Edits to a helical minibinder against an Actinoplanes PE domain-containing protein

The target was a PE domain-containing protein from Actinoplanes, possibly just one domain of it.

Target sequence: MTGFTVDPERLSASGAALQSVASRLSSELASFQSELAGFGAPWGSDDIGSLIGAAHGEVSSWAFECYQDALDEMASAGADVVDISAQYTEVDENVSRRFRGLLTKLGD

Starting design: SSDDDDDEKIDKFIDAFRRLIPLPFEIKDILPEVFGDDDEDVDDIKAIEEKQAKFEAILELRLDDGDDDDEILEALSKFESEFIEARKGR

Computed backbone of the complex, before any changes:
């Protein structure tokens, strides 16, 4: 297997940072869902308001599911990167570059 | 309840609903770094942002004074038609 040396501590930090961001955004999403639900049906309960409410239910349900799925993927990717770093194994150079760039973006 | 109270509820909901859009921006920035620009989740998030913006426009029509029922019904019909087509394309 072709060798590629990486700093395991930096790779682990990148994986952990991705998990942390995914966890924070998941918490924010859950809080946001509760906040929207707390408004009830501000568009009203007449015929027009009920139609607006139905449209809201369709798009919001789809949106929350898609956002949570993306965040679950981020968390899973972060965990995989941490597992790789703990093994101290050779890492594909593309993986190392992607997560090094991510660490720079998240580290502020 | 008064008209002022109803308008205030819709305004507060619109302000809160707008905060949903910034969450996708953070996801949109991170996903391409990890999974690449052509990831399915990136495309899904863009489509959702478009639907959210169109729904917000419908809420703003509901806030307007005057008779907007026909305009709201037309916008909802377009919204539903586009939503059905998006799900067919999945």
């Amino acid at each position: 297997m072709t060798g590629f040396t990486v700093d395991p501590e930096r790779l682990s930090a990148s994986g952990a940072a991705l998990q942390s961001v995914a966890s924070r955004l998941s918490s924010e999403l859950a809080s946001f869902q509760s906040e929207l639900a707390g408004f009830g049906a501000p568009w009203g309960s007449d015929d027009i308001g009920s139609l607006i409410g139905a449209a809201h239910g369709e798009v919001s349900s789809w949106a929350f599911e898609c956002y949570q799925d993306a965040l679950d993927e981020m968390a899973s990717a972060g965990a995989d990167v941490v597992d790789i770093s703990a093994q101290y194994t050779e890492v594909d150079e593309n993986v190392s570059r992607r997560f090094r760039g991510l660490l720079t973006k998240l580290g502020d | 309840s008064s008209d002022d109270d109803d308008d205030e509820k819709i305004d507060k909901f619109i302000d809160a609903f707008r905060r949903l859009i910034p969450l996708p921006f953070e996801i949109k920035d991170i996903l391409p770094e990890v999974f690449g620009d052509d990831d399915e989740d990136v495309d899904d998030i863009k489509a959702i942002e478009e639907k959210q913006a169109k729904f917000e426009a419908i809420l703003e029509l509901r806030l307007d004074d005057g008779d907007d029922d026909d305009e709201i019904l037309e916008a909802l019909s377009k919204f539903e038609s586009e939503f059905i087509e998006a799900r067919k394309g999945r």

The starting design was a 90-residue minibinder with three helices. Its first helix ran along a nonpolar stretch of the target, from Pro42 and Trp43 past Phe39 and Phe32 to Met74 and Leu18. Its second and third helices covered target Ile48, Ile52, Val59 and Trp62, with the second also reaching Tyr67. Binder Arg19, Glu26 and Arg62 formed salt bridges with target Glu35, Arg24 and Asp46, respectively.

Nothing was measured in a lab: every structure and outcome here came from computational prediction.

Variant 1. I72V shortened binder Ile72, a third-helix residue that rested against target Ile48. With this edit, the predicted interaction was essentially undisturbed. The valine only grazed target Ile48 and Ile52, while binder Lys51 picked up a contact with target Val59. The lost methyl group apparently contributed little, and the starting design remained the best design so far.

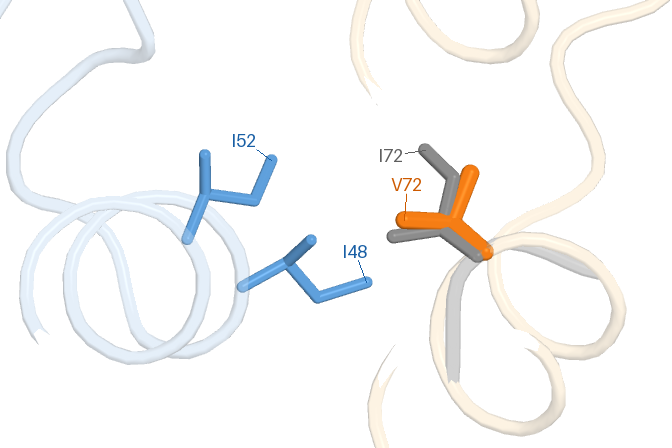
I72V beside target Ile48 and Ile52, with the old side chain in gray, the new one in orange and target residues in blue. These views use one predicted model apiece and draw its polar contacts as dashes; only those that persist from model to model count as bonds in the text.

Variant 2. I27W put a large ring in place of binder Ile27, which lay against target Leu71 and Met74 from the first helix. In summary, the prediction was a setback, and the edit was dropped. Tryptophan kept target Leu71 and reached Leu25 and Tyr67, but left Met74. A compact branched side chain probably fitted this groove better than a broad, rigid ring.

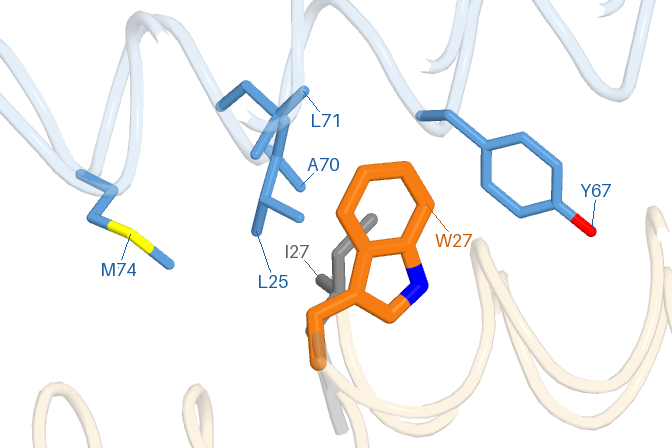
I27W with target Leu25, Tyr67, Ala70, Leu71 and Met74.

Variant 3. K9R, K12E and F55L came together. In the binder's first helix, Lys9 brushed target Phe39 and Pro42, and Lys12 leaned on Phe39; in the second, Phe55 covered target Ile52, Ala55 and His56. The set was expected to weaken the complex and was not kept. Arg9 packed on both neighbors and hydrogen-bonded to the target Phe39 backbone, and Glu12 still met Phe39. Leu55, however, retained only target His56, and contacts with target Leu18, Ile52 and Tyr67 were lost elsewhere. Thinner packing at position 55 was a plausible cause, though no edit was isolated.

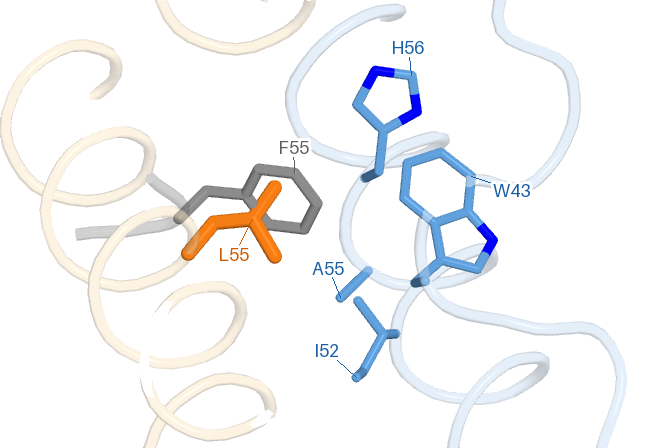
F55L with target Trp43, Ile52, Ala55 and His56.

Variant 4. V34Q changed binder Val34, which touched target Leu18 and Phe99 near the end of the first helix. Were the binder to take on this edit, the predicted result would be a large loss of binding, so valine stayed. The variant could not be placed reliably on the target. A polar amide among these nonpolar side chains would probably give up water without finding hydrogen-bond partners.

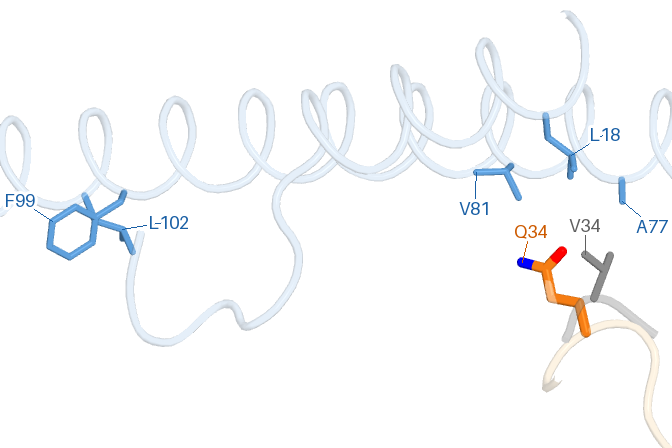
V34Q with target Leu18, Ala77, Val81, Phe99 and Leu102.

Variant 5. I72Y returned to binder Ile72 and its contact with target Ile48. It was likely a major setback, and was discarded. No dependable bound structure emerged. Since valine had been tolerated here, the site seemed to accept small aliphatic side chains but lack room for a phenol ring.

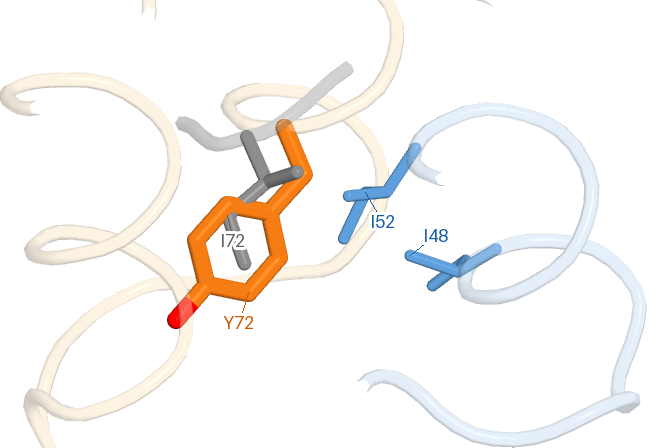
I72Y near target Ile48 and Ile52.

Variant 6. Q52N shortened binder Gln52, a second-helix residue that hydrogen-bonded to target Tyr67. Following this edit, the binder was predicted to bind more weakly, and glutamine was retained. Asparagine made only faint contact with target Val59 and Tyr67, suggesting that its amide fell short of the hydrogen bond. New contacts from binder Glu33 to target Lys105 and binder Asp44 to target Cys66 did not compensate.

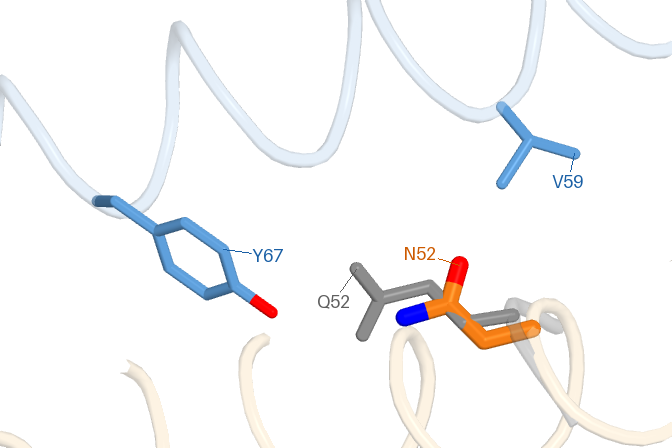
Q52N with target Val59 and Tyr67.

Variant 7. L23F, L59I and D69T changed one residue in each binder helix. Leu23 had packed against target Leu25 and Leu29, Leu59 had skimmed target Trp43 and Ile52, and Asp69 had sat against target Ile48. Due to these edits, the modelled interaction was severely undermined, and none was carried forward. The complex had no trustworthy arrangement. Crowding by the new ring, or beta-branched side chains straining the helices, could have been responsible, but the effects could not be separated.

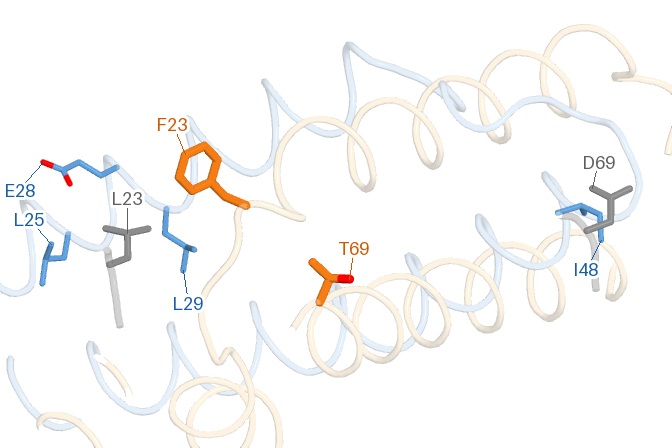
L23F and D69T, laid onto the earlier design's pose, with target Leu25, Glu28, Leu29 and Ile48.

Variant 8. F17V shrank binder Phe17, a first-helix residue in light contact with target Leu36 and His56. The computed verdict was a setback, so the edit was left behind. Valine grazed target Phe32 and Leu36. Binder Gln52 traded its hydrogen bond to target Tyr67 for contact with Val59, and binder Val34 lost target Leu18. The ring may have braced the surrounding interface despite touching little itself.

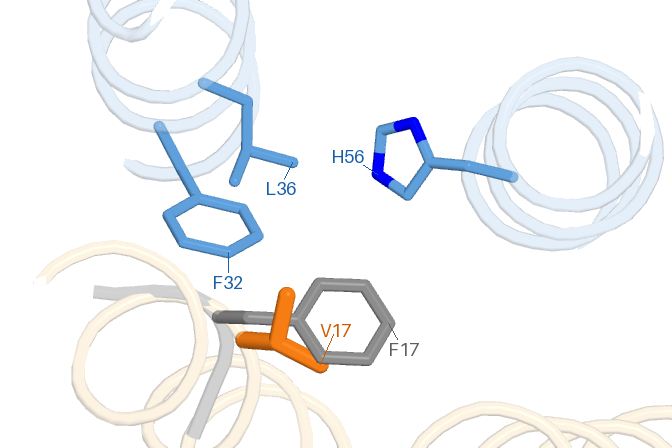
F17V with target Phe32, Leu36 and His56.

Variant 9. Q52F gave binder Gln52, the hydrogen-bond partner of target Tyr67, an aromatic side chain. This was expected to weaken the complex greatly and was not adopted. The prediction settled on no convincing binding mode. Both replacements tried here removed glutamine's long polar reach, and phenylalanine probably added unwelcome bulk as well.

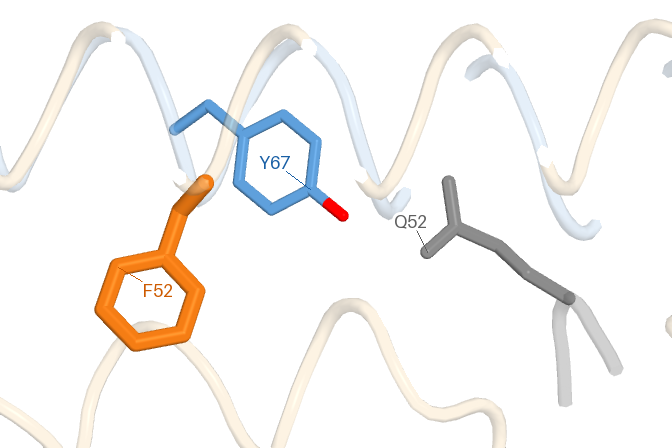
Q52F, laid onto the earlier design's pose, beside target Tyr67.

Variant 10. F55K put a charge at binder Phe55, whose ring lay over target Ile52, Ala55 and His56. Taking it on would, by prediction, bring a large loss of binding, so phenylalanine stayed. The binder's position on the target became uncertain. Lysine presumably buried its charge in a mostly nonpolar patch and, like leucine earlier, could not reproduce the ring's broad coverage.

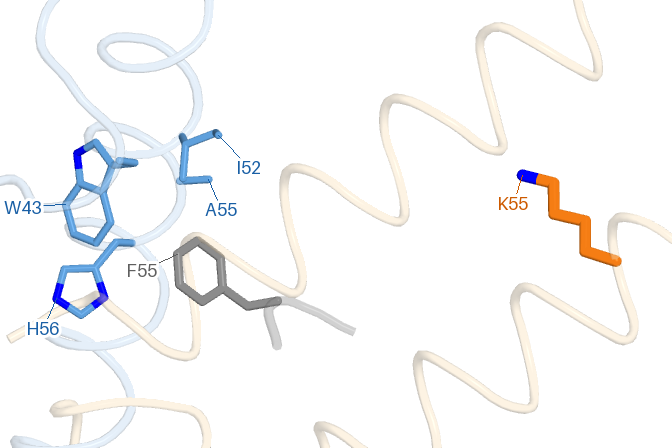
F55K, laid onto the earlier design's pose, with target Trp43, Ile52, Ala55 and His56.

Variant 11. D6Q altered binder Asp6, early in the first helix, which had no consistent contact with the target. It was likely a large improvement, and the variant became the best design so far. Glutamine hydrogen-bonded to the backbone of target Trp43, in a loop. Its longer, neutral side chain can donate a hydrogen bond, as aspartate cannot, and probably anchored this end of the helix. Elsewhere, binder Leu23 gained target Tyr67, binder Leu20 lost target Phe64, and binder Asp39 no longer sat close to the like-charged target Glu73.

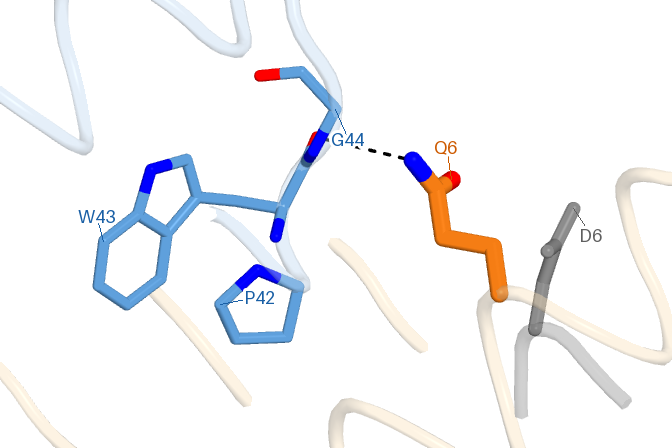
D6Q with target Pro42, Trp43 and Gly44.

Variant 12. D69Y, made with Gln6 in place, enlarged binder Asp69 beside target Ile48. Following the edit, the binder was predicted to bind far more weakly, and aspartate was kept. No credible complex was obtained. As at position 72, tyrosine may have been too large for the space around target Ile48, though aspartate might also have stabilized the start of its own helix.

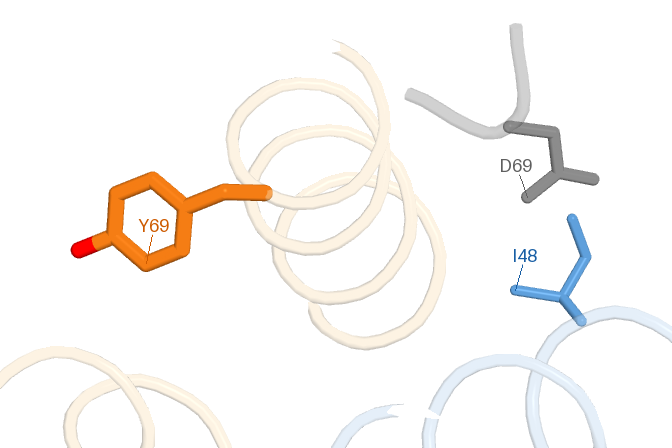
D69Y, laid onto the earlier design's pose, beside target Ile48.

Variant 13. D44A, K51M and F83L arrived together. In the binder's second helix, Asp44 lightly touched target Trp62 and Cys66, and Lys51 target Val59 and Trp62; in the third, Phe83 packed against target Glu58, Val59 and Trp62. Due to these edits, the predicted interaction was reinforced, and all three entered the best design so far. Ala44 and Met51 kept the same faint contacts, while Leu83 held target Glu58 and Trp62 but released Val59. The contacts did not explain the gain. Removing charges beside target Trp62 may have helped, but no single edit could be credited.

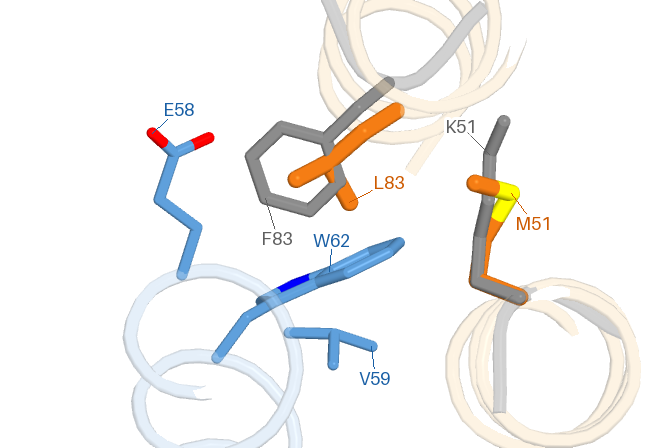
F83L and K51M with target Glu58, Val59 and Trp62.

Variant 14. I10L rearranged the branching of binder Ile10, which met target Pro42 and Trp43 from the first helix. The computed result was a neutral change, so isoleucine stayed. Leucine touched only target Pro42. Binder Gln6 moved its hydrogen bonding from the target Trp43 backbone to those of Ala41 and Pro42, while binder Lys9 lost target Pro42 and binder Phe55 lost target Trp43. The loop's alternative backbone partners perhaps offset the lost packing.

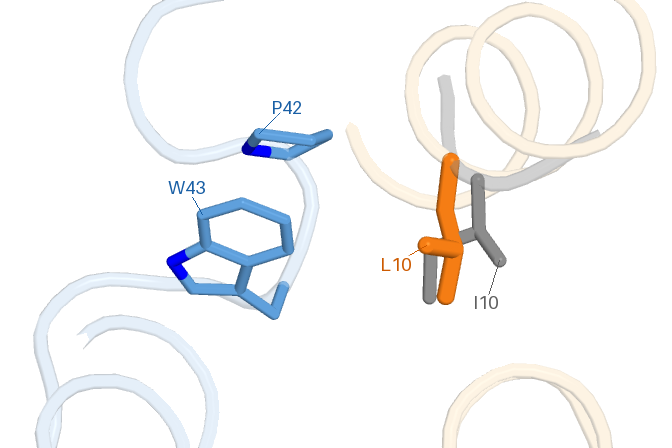
I10L with target Pro42 and Trp43.

Variant 15. F13Q replaced binder Phe13, a first-helix residue nestled among target Leu36, Phe39, Pro42, Trp43 and His56. It was expected to weaken the complex sharply and was set aside. Glutamine retained only target Pro42, and binder Gln6 lost its hydrogen bond to target Trp43. A new salt bridge between binder Arg87 and target Glu65 did not make up the difference. The ring had probably filled a pocket that a flexible polar side chain could not.

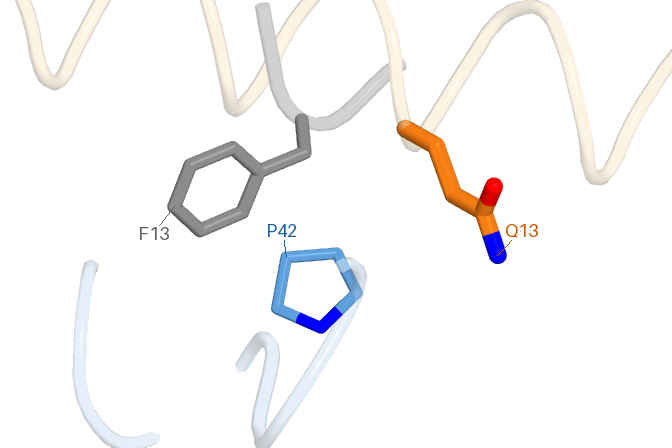
F13Q, with the old binder laid onto the new pose, beside target Pro42.

Variant 16. P24A changed binder Pro24, which faced target Tyr67 from within the first helix. With this edit, the predicted result was an improvement in binding, and it was carried forward. Alanine still touched target Tyr67, although binder Leu23 no longer did. Binder Gln6 added a hydrogen bond to the target Pro42 backbone, and binder Phe17 and Phe55 gained packing on target Leu36 and Val59, respectively. Proline interrupts a helix's backbone hydrogen bonds, so alanine may have let this helix seat more evenly.

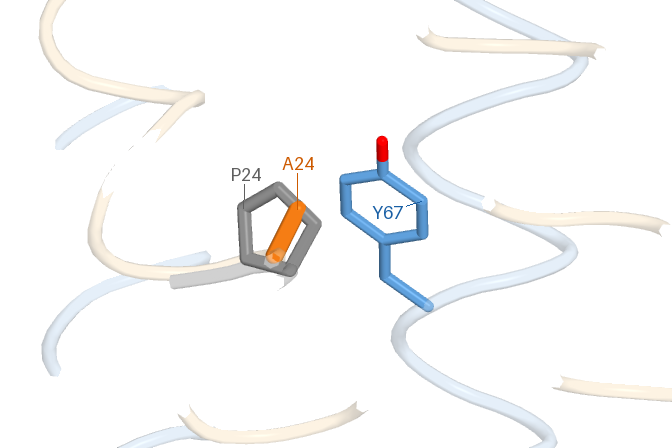
P24A beside target Tyr67.

The overall best design combined D6Q, P24A, D44A, K51M and F83L. It was predicted to bind far better than the start, with a confidently modelled interface.

Final design: SSDDDQDEKIDKFIDAFRRLIPLAFEIKDILPEVFGDDDEDVDAIKAIEEMQAKFEAILELRLDDGDDDDEILEALSKFESELIEARKGR

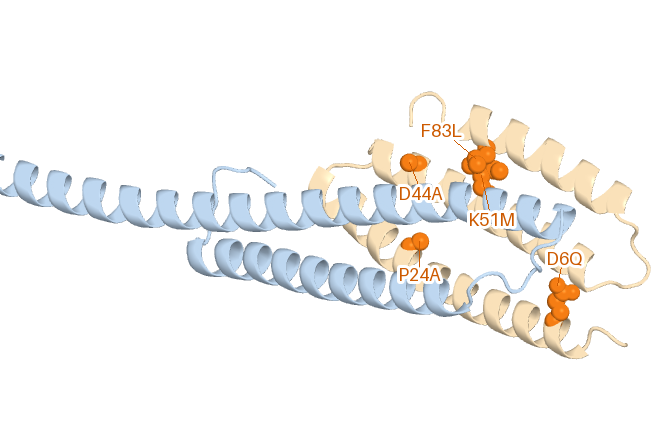
The whole final complex, with the target in pale blue, the binder in pale orange and side chains that differ from the start as orange spheres.

The predictions favored nonpolar side chains closely matched to this target's surface. They favored phenylalanine at binder positions 13 and 55, around target Trp43 and His56, and at 17, beside target Leu36. Compact aliphatic residues suited binder position 27, against target Leu71, position 34, against Leu18, and position 72, against Ile48. Alanine was preferred over proline at binder position 24, and uncharged residues at 44 and 51 with leucine at 83 were favored only as a group.

Among polar residues, the predictions favored glutamine at binder position 6, reaching the backbone of the target's Pro42 and Trp43 loop. Glutamine also outdid both alternatives at 52, although its hydrogen bond was absent from the final model. The binder's salt bridges to target Arg24, Glu35 and Asp46 persisted but went untested. The changes to avoid, by these predictions, were polar or charged side chains at binder positions 13, 34 and 55, and large rings at 27, 52, 69 and 72.